Student: The target is an IS110 family transposase from Cyanophyceae, possibly just one domain of it: MARVLGLDIGKDFCVACLLENKPTELRQFYRETKFLEVKPSSKGISKLLELRPDVVVMEPTGTNYQRLWGDRLAEFGVEVWLVHNDRLPSYRASLDLPDKDDAADALALGCYYFDYKDSPKRFVAVRDRTVVRIL

The starting binder is a nanobody, numbered sequentially rather than by an antibody scheme: QVQLVESGGGLVQAGGSLRLSCAASGYISSIKSMGWYRQAPGKERELVAGIILSDDFIYYADSVKGRFTISRDNAKNTVYLQMNSLKPEDTAVYYCAALRGGGLGSAYWGQGTQVTVSS

This is the structural model for those sequences.
Amino acid sequence: MARVLGLDIGKDFCVACLLENKPTELRQFYRETKFLEVKPSSKGISKLLELRPDVVVMEPTGTNYQRLWGDRLAEFGVEVWLVHNDRLPSYRASLDLPDKDDAADALALGCYYFDYKDSPKRFVAVRDRTVVRIL
Amino acid sequence: QVQLVESGGGLVQAGGSLRLSCAASGYISSIKSMGWYRQAPGKERELVAGIILSDDFIYYADSVKGRFTISRDNAKNTVYLQMNSLKPEDTAVYYCAALRGGGLGSAYWGQGTQVTVSS
Repeated sequence: MARVLGLDIGKDFCVACLLENKPTELRQFYRETKFLEVKPSSKGISKLLELRPDVVVMEPTGTNYQRLWGDRLAEFGVEVWLVHNDRLPSYRASLDLPDKDDAADALALGCYYFDYKDSPKRFVAVRDRTVVRIL
Repeated sequence: QVQLVESGGGLVQAGGSLRLSCAASGYISSIKSMGWYRQAPGKERELVAGIILSDDFIYYADSVKGRFTISRDNAKNTVYLQMNSLKPEDTAVYYCAALRGGGLGSAYWGQGTQVTVSS
């Protein structure tokens, strides 16, 4: 089974949630899970890699955050899946998780993979690393 | 096309040392990182240590920290894994991988080298 990392990228840190399947009792899982918080550093990336993710699911972000998190994880062989921004709010609302909560956001991103991994229109194509060069 | 040639595996007593080498040839300008994966019987392949070639960022799995050291020789396009204080649980086929940054599906793999640690 794929090991899926839902990654909520914030200004000062990320919140991560590792899933091997979509939880059947999502609110109970949310209450019982210890979510991982990591800073944008080599130690933070190493903590994420120690979870041995096959896939990371995140929202499209600005170039700097993509380089700090998505690109670094991809360089170690993690598949990066980006969720369309316009689809995520209605999906998140359907999960009945706390609003404006970074941990709930990370969990929702992981769940989104399991619900829609066979629906490529739900995801933004991962771009070639060559476009990282900004003017 | 990138070719990877591994060497250095073998049989060793617990507490011993081995040094693995992985020489890359071919279109090596496309490679973003190199690393060592291992697979024991009945287990999934796991990342043991890796190095990003642009800035020498290094990752070690917690199970090998302090015992294994990854290094490289830029002039020879070769990556090394020095394995010290070996334990029976380190027994596996060790694979060198060269990654282009798009996940393991686009990786180049060596054929693997057996490491066996006897107690």

How does it sit?

Tutor: All the structures and outcomes here are computed, not measured. The nanobody lies mainly against helices of the target. Its Ile52, Phe57 and Tyr59 in CDR2 and Leu99 in CDR3 gather around the target's Phe76. Binder Asp55 forms a salt bridge with target Arg72, and Ser33 in CDR1 hydrogen-bonds to the backbone of target Glu75. Tyr59 and framework Asp62 both reach the target's Glu50.

Student: What does I52W do to the binder?

Tutor: It ranks far lower than the start. Ile52 rests against the target's Arg72, Glu75 and Phe76, whereas the tryptophan variant has no reliable pose. The large indole probably does not fit there.

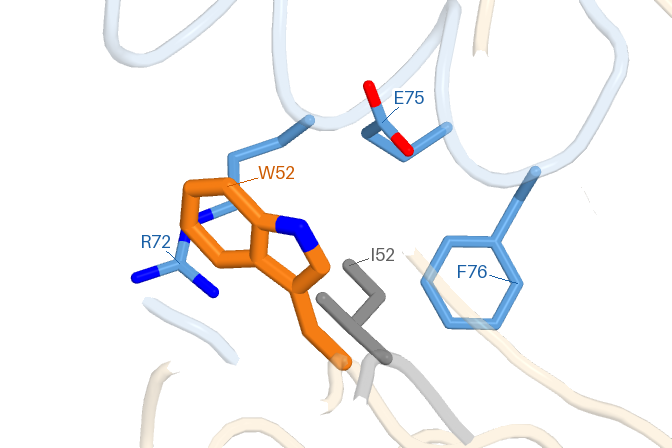
I52W beside Arg72, Glu75 and Phe76, with the old side chain gray, the new one orange and target residues blue. Here and below, any dashes link polar atoms that lie close in one sampled model; a bond that most other predictions lack is treated as absent in the text.

Student: What about S33Y/F57V/L104F?

Tutor: It underperforms badly in silico and cannot be placed with confidence. The edits remove Ser33's hydroxyl, shrink the Phe57 ring that covers target Ser42, Ile45, Arg72 and Phe76, and enlarge CDR3's Leu104 beside target Gly77. Any of them could be responsible.

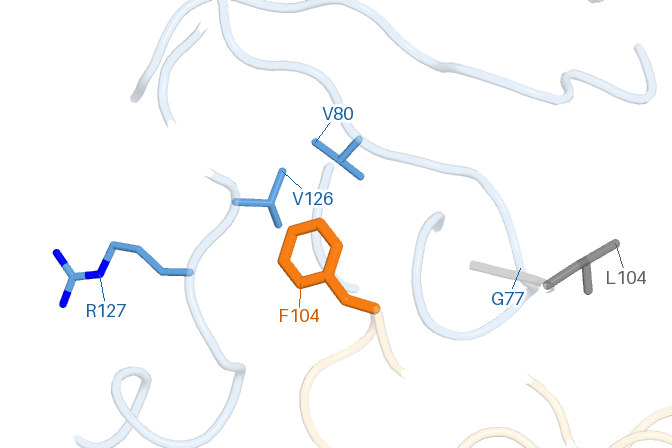
L104F laid onto the earlier pose, with target Gly77, Val80, Val126 and Arg127.

Student: And G50P/Y59N/G103A?

Tutor: That ranks far lower too, with no dependable pose. Binder Gly50 grazes target Phe76, and CDR3's Gly103 skims target Gly77, Val78 and Glu79. Replacing glycines restricts the backbone, and asparagine lacks Tyr59's ring, but these effects cannot be separated.

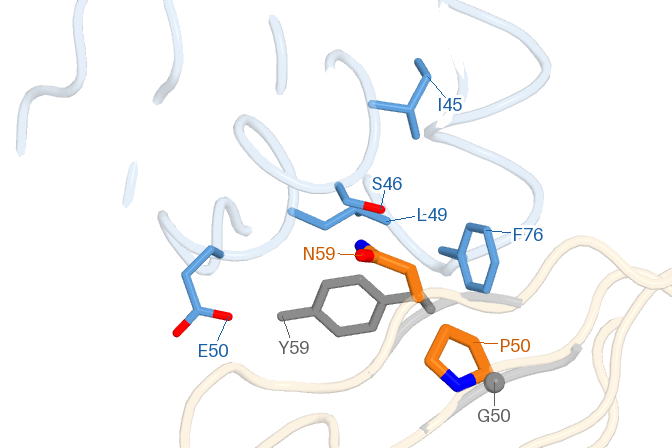
Y59N and G50P laid onto the earlier pose, with target Ile45, Ser46, Leu49, Glu50 and Phe76.

Student: How does G103R fare?

Tutor: It ranks far below the start, and the prediction settles on no clear arrangement. Arginine might seem a partner for the target's Glu79, but the loop may pass too close to accommodate it.

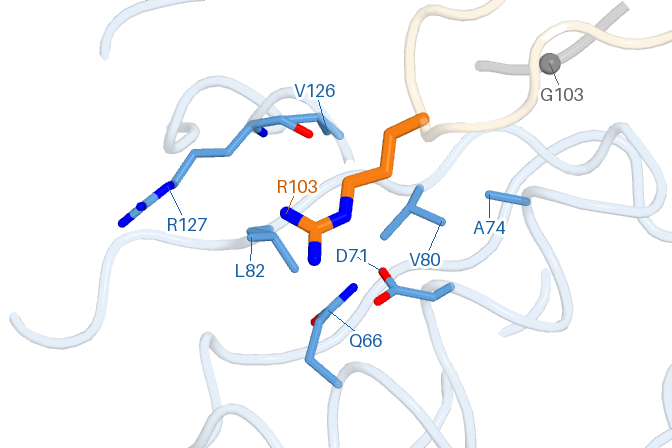
G103R laid onto the earlier pose, with target residues including Asp71, Ala74, Val80 and Arg127.

Student: What happens with S54R?

Tutor: It outperforms the start in silico and becomes the best design so far. Ser54 in CDR2 has no lasting contact, while arginine reaches the target's Glu75 to form a salt bridge. That pairing seems to outweigh both the nearby positive charge of target Arg72 and Ile52's lost packing against it.

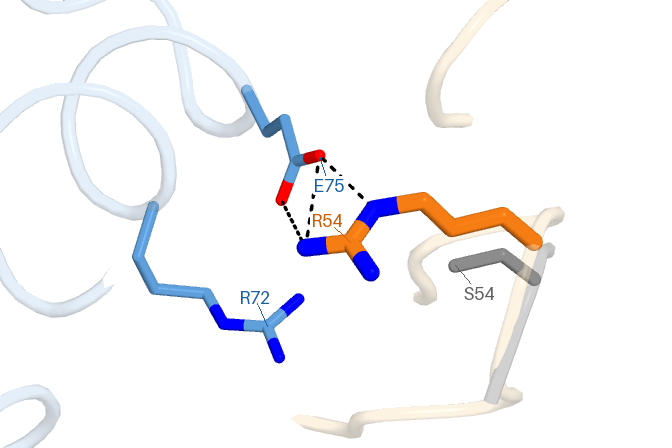
S54R with the target's Arg72 and Glu75.

Student: Keeping Arg54, what does D55G do?

Tutor: It ranks far lower than the best design so far. Glycine gives up the salt bridge to target Arg72. Binder Arg54 also loses its bridge to Glu75, and Phe57 its packing on Arg72, though a few contacts appear elsewhere. Asp55 may therefore help hold its neighbors in position.

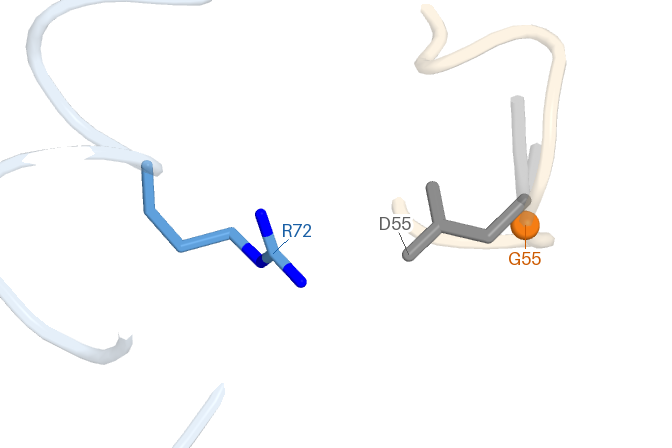
D55G with the target's Arg72.

Student: And G103T on the S54R design?

Tutor: It underperforms by a wide margin in silico, leaving no trustworthy pose. Branched threonine may crowd the target's Gly77 to Glu79 stretch, or resist a backbone shape that glycine allows.

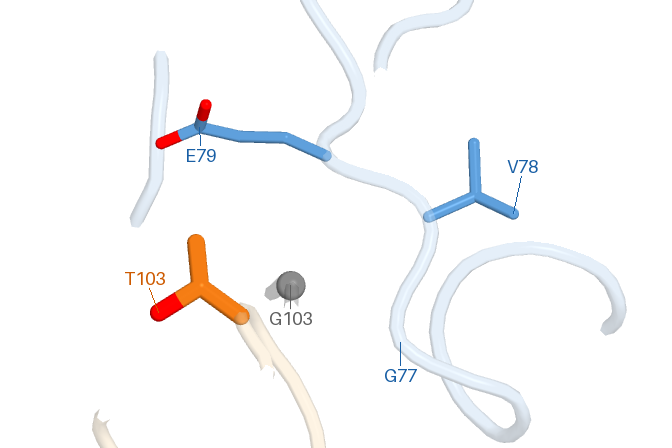
G103T with the target's Gly77, Val78 and Glu79.

Student: What about L104H?

Tutor: The variant ranks far lower, and its placement is uncertain. In the best design so far, Leu104 makes a backbone-to-backbone hydrogen bond with target Gly77. Histidine could make that bond too, so its more polar ring may be unsettling the loop.

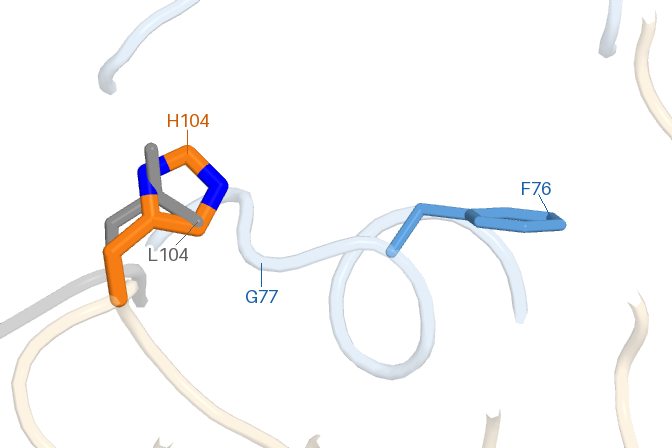
L104H with the target's Phe76 and Gly77.

Student: How does R54D/D55E/G103S compare?

Tutor: It ranks far lower and lacks a convincing pose. An acid replaces the partner of the target's acidic Glu75, the partner of target Arg72 grows longer, and Gly103 gains a side chain. Charge repulsion is plausible, but no single edit can be blamed.

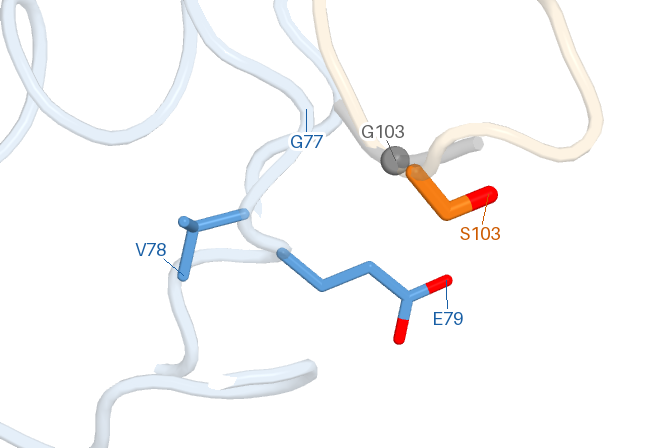
G103S with the target's Gly77, Val78 and Glu79.

Student: And R54W?

Tutor: It underperforms heavily in silico. Tryptophan lies against target Arg67, Asp71 and Glu75 and hydrogen-bonds to Glu75, but cannot form arginine's salt bridge. Binder Leu104 loses its backbone bond, and framework Glu46 loses a salt bridge with target Arg52. The added packing apparently does not compensate.

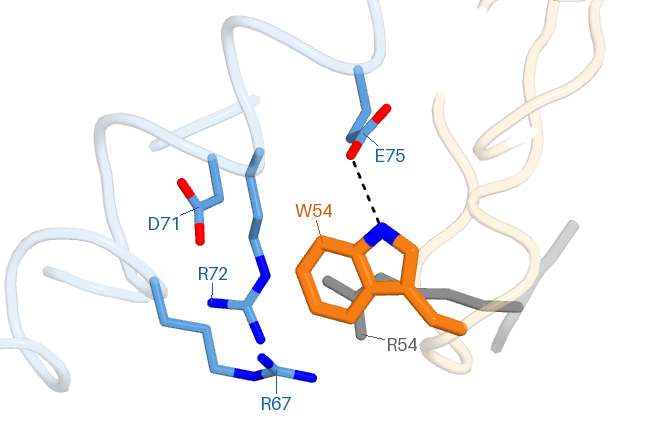
R54W with the target's Arg67, Asp71, Arg72 and Glu75.

Student: What does G103D do?

Tutor: It ranks lower than the best design so far. Aspartate presses against the target's Glu79, bringing two negative charges together. Binder Gly102 gains backbone bonds to target Ala74 and Glu79, while the Leu104 bond and Glu46 bridge disappear. The loop seems to take this side chain only by rearranging.

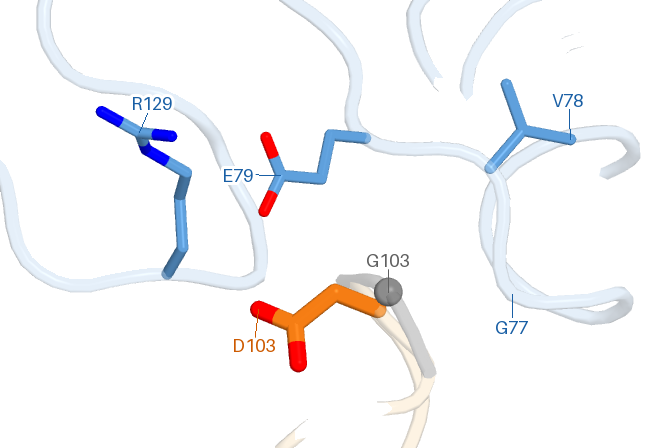
G103D with the target's Gly77, Val78, Glu79 and Arg129.

Student: What about Y59L?

Tutor: That one ranks far lower. Tyr59 lies on target Ser46, Leu49 and Phe76 and hydrogen-bonds to Glu50. Leucine keeps Leu49 and Phe76 and picks up Ser42 and Ile45, but has no hydroxyl for Glu50. The pose moves, and binder Phe57 leaves Ile45. Hydrophobic character alone seems insufficient here.

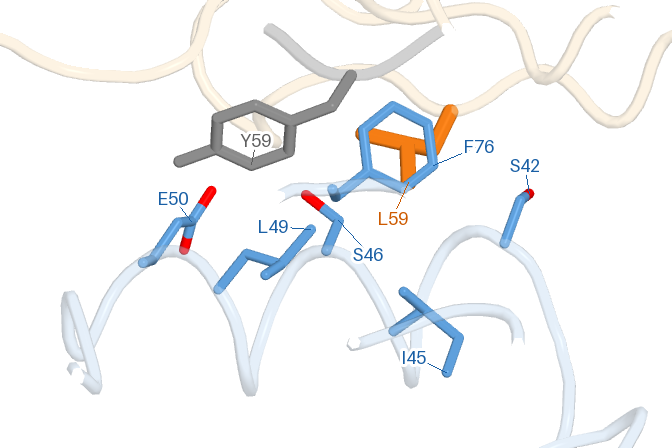
Y59L with the target's Ser42, Ile45, Ser46, Leu49, Glu50 and Phe76.

Student: How does G103R fare with Arg54 present?

Tutor: It again ranks far lower, with no reliable pose replacing glycine's light contact with the target. Arginine, threonine and aspartate each do worse as single edits, which suggests a need for glycine's size or flexibility rather than a particular charge.

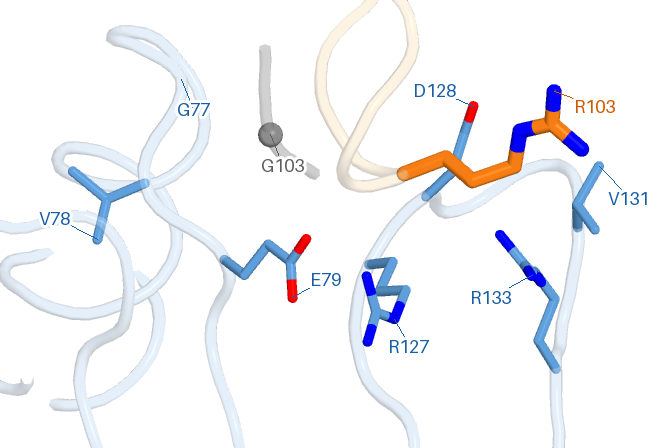
G103R laid onto the earlier pose, with target residues including Gly77, Glu79, Arg127 and Asp128.

Student: And L99I/G102Y/S106D, all in CDR3?

Tutor: This variant ranks higher and is now the best design so far. Ile99 only brushes target Ala74 through Gly77, where leucine packs against Phe76. Tyr102 grazes target Glu79, and position 106 has no steady contact before or after. Binder Lys32 and Arg54 gain packing on target Glu75, so the benefit may be indirect. The contacts do not show which edit matters.

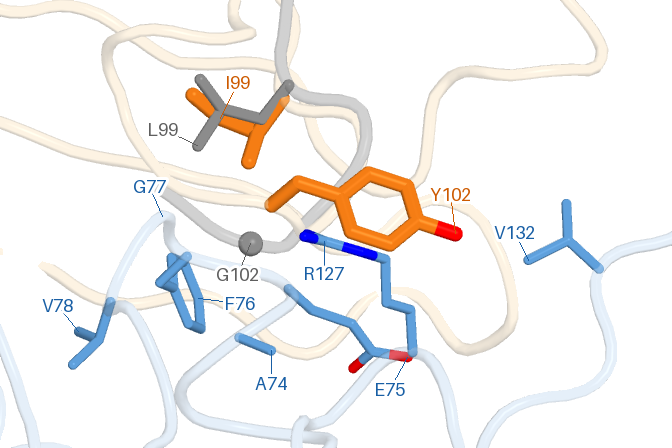
L99I and G102Y with target residues including Ala74, Glu75, Phe76 and Gly77.

Student: With those carried forward, what does Y27R/I51M/R54K do?

Tutor: It falls far lower in the ranking. Position 27 in CDR1 stays off the target, and position 51 still just skims target Phe76. Lys54 keeps the salt bridge to Glu75 without arginine's packing. Binder Phe57 loses target Arg72, while Ile99 gains packing on Phe76. These modest changes neither explain the drop well nor single out an edit.

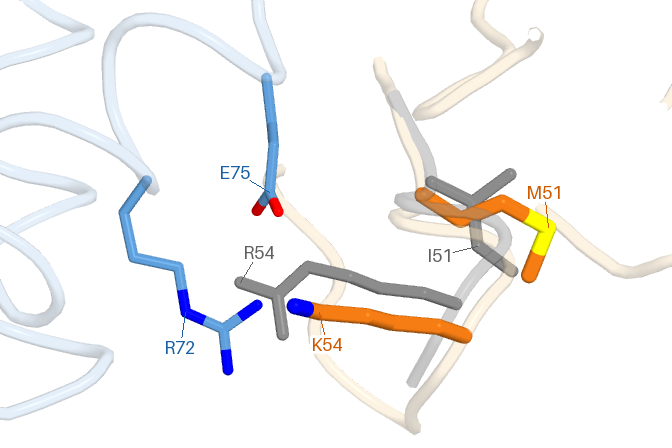
R54K and I51M with the target's Arg72 and Glu75.

Student: What about S33G/I99L/R100T?

Tutor: It underperforms sharply in silico, with no settled pose. Glycine removes the hydroxyl that bonds to target Glu75's backbone, position 99 returns to leucine, and CDR3's Arg100 has no steady contact to lose. The missing bond is one possible cause.

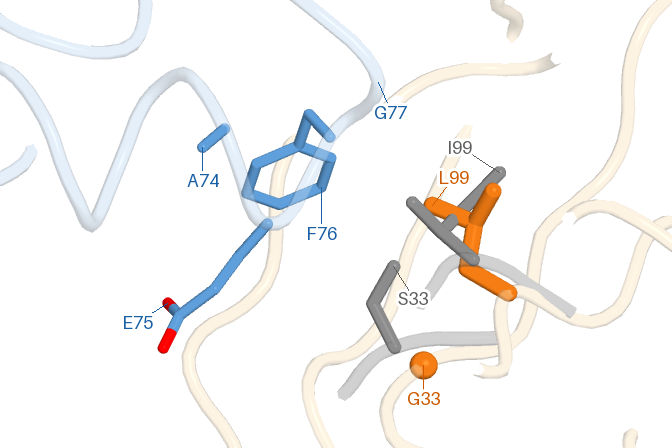
I99L and S33G with the target's Ala74, Glu75, Phe76 and Gly77.

Student: And Y59G?

Tutor: It ranks far below the best design so far and cannot be confidently positioned. Glycine removes both the ring against target Ser46, Leu49 and Phe76 and the bond to Glu50. Together with the leucine variant, this suggests the whole tyrosine matters.

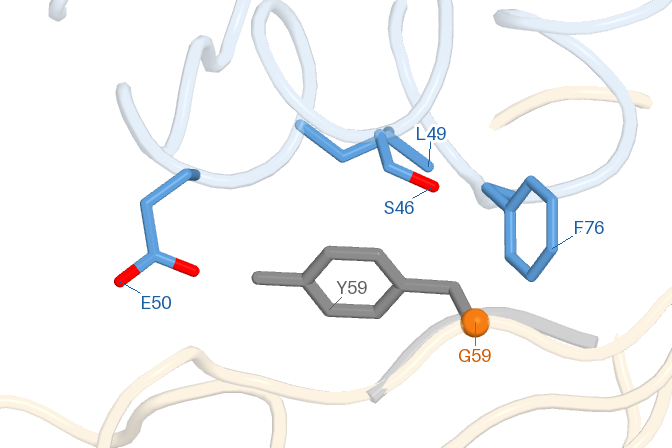
Y59G laid onto the earlier pose, with target Ser46, Leu49, Glu50 and Phe76.

Student: What does R100T do alone?

Tutor: It ranks far lower. Neither residue makes steady contact with the target, yet the pose shifts. Binder Lys32 and Arg54 stop packing on target Glu75, while framework Leu47 meets Phe76. Arg100 may support the shape of CDR3, and its loss might also account for the S33G/I99L/R100T result.

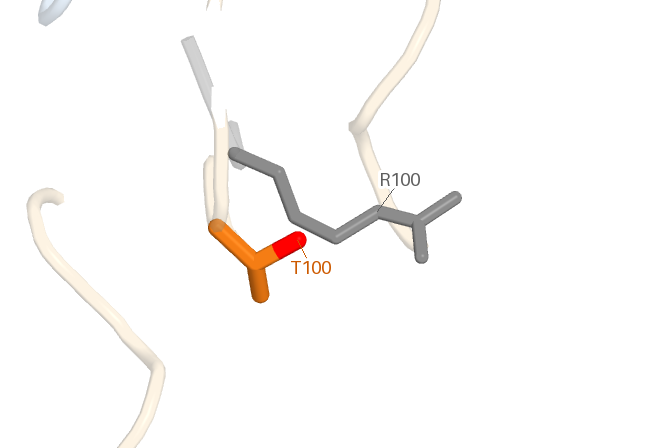
R100T, with no target residue close enough to be drawn.

Student: Which design comes out best overall?

Tutor: The one carrying S54R/L99I/G102Y/S106D, which ranks higher than the start and has a moderately confident predicted interface: QVQLVESGGGLVQAGGSLRLSCAASGYISSIKSMGWYRQAPGKERELVAGIILRDDFIYYADSVKGRFTISRDNAKNTVYLQMNSLKPEDTAVYYCAAIRGYGLGDAYWGQGTQVTVSS

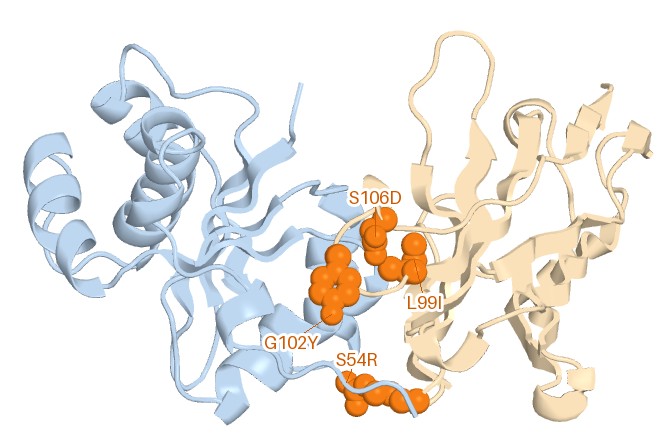
The final complex, with the target pale blue, the binder pale orange and side chains that differ from the start as orange spheres.

Student: So what does this target want from a binder?

Tutor: The predictions favor hydrophobic cover around the target's Phe76, bordered by paired charges. On the binder, that means a compact Ile52, the Phe57 ring, and a tyrosine at 59 that also reaches target Glu50. Arg54 meets target Glu75, and Asp55 meets target Arg72. Binder Ser33, Tyr37 and Leu104 add hydrogen bonds to the backbone of target Glu75, Phe76 and Gly77, respectively.

In CDR3, the predictions favor keeping Gly103, Leu104 and even the noncontacting Arg100, with Ile99, Tyr102 and Asp106 supported only as a set. They argue against tryptophan at 52 or 54, removing the acid at 55, shrinking Tyr59, or putting a side chain at 103.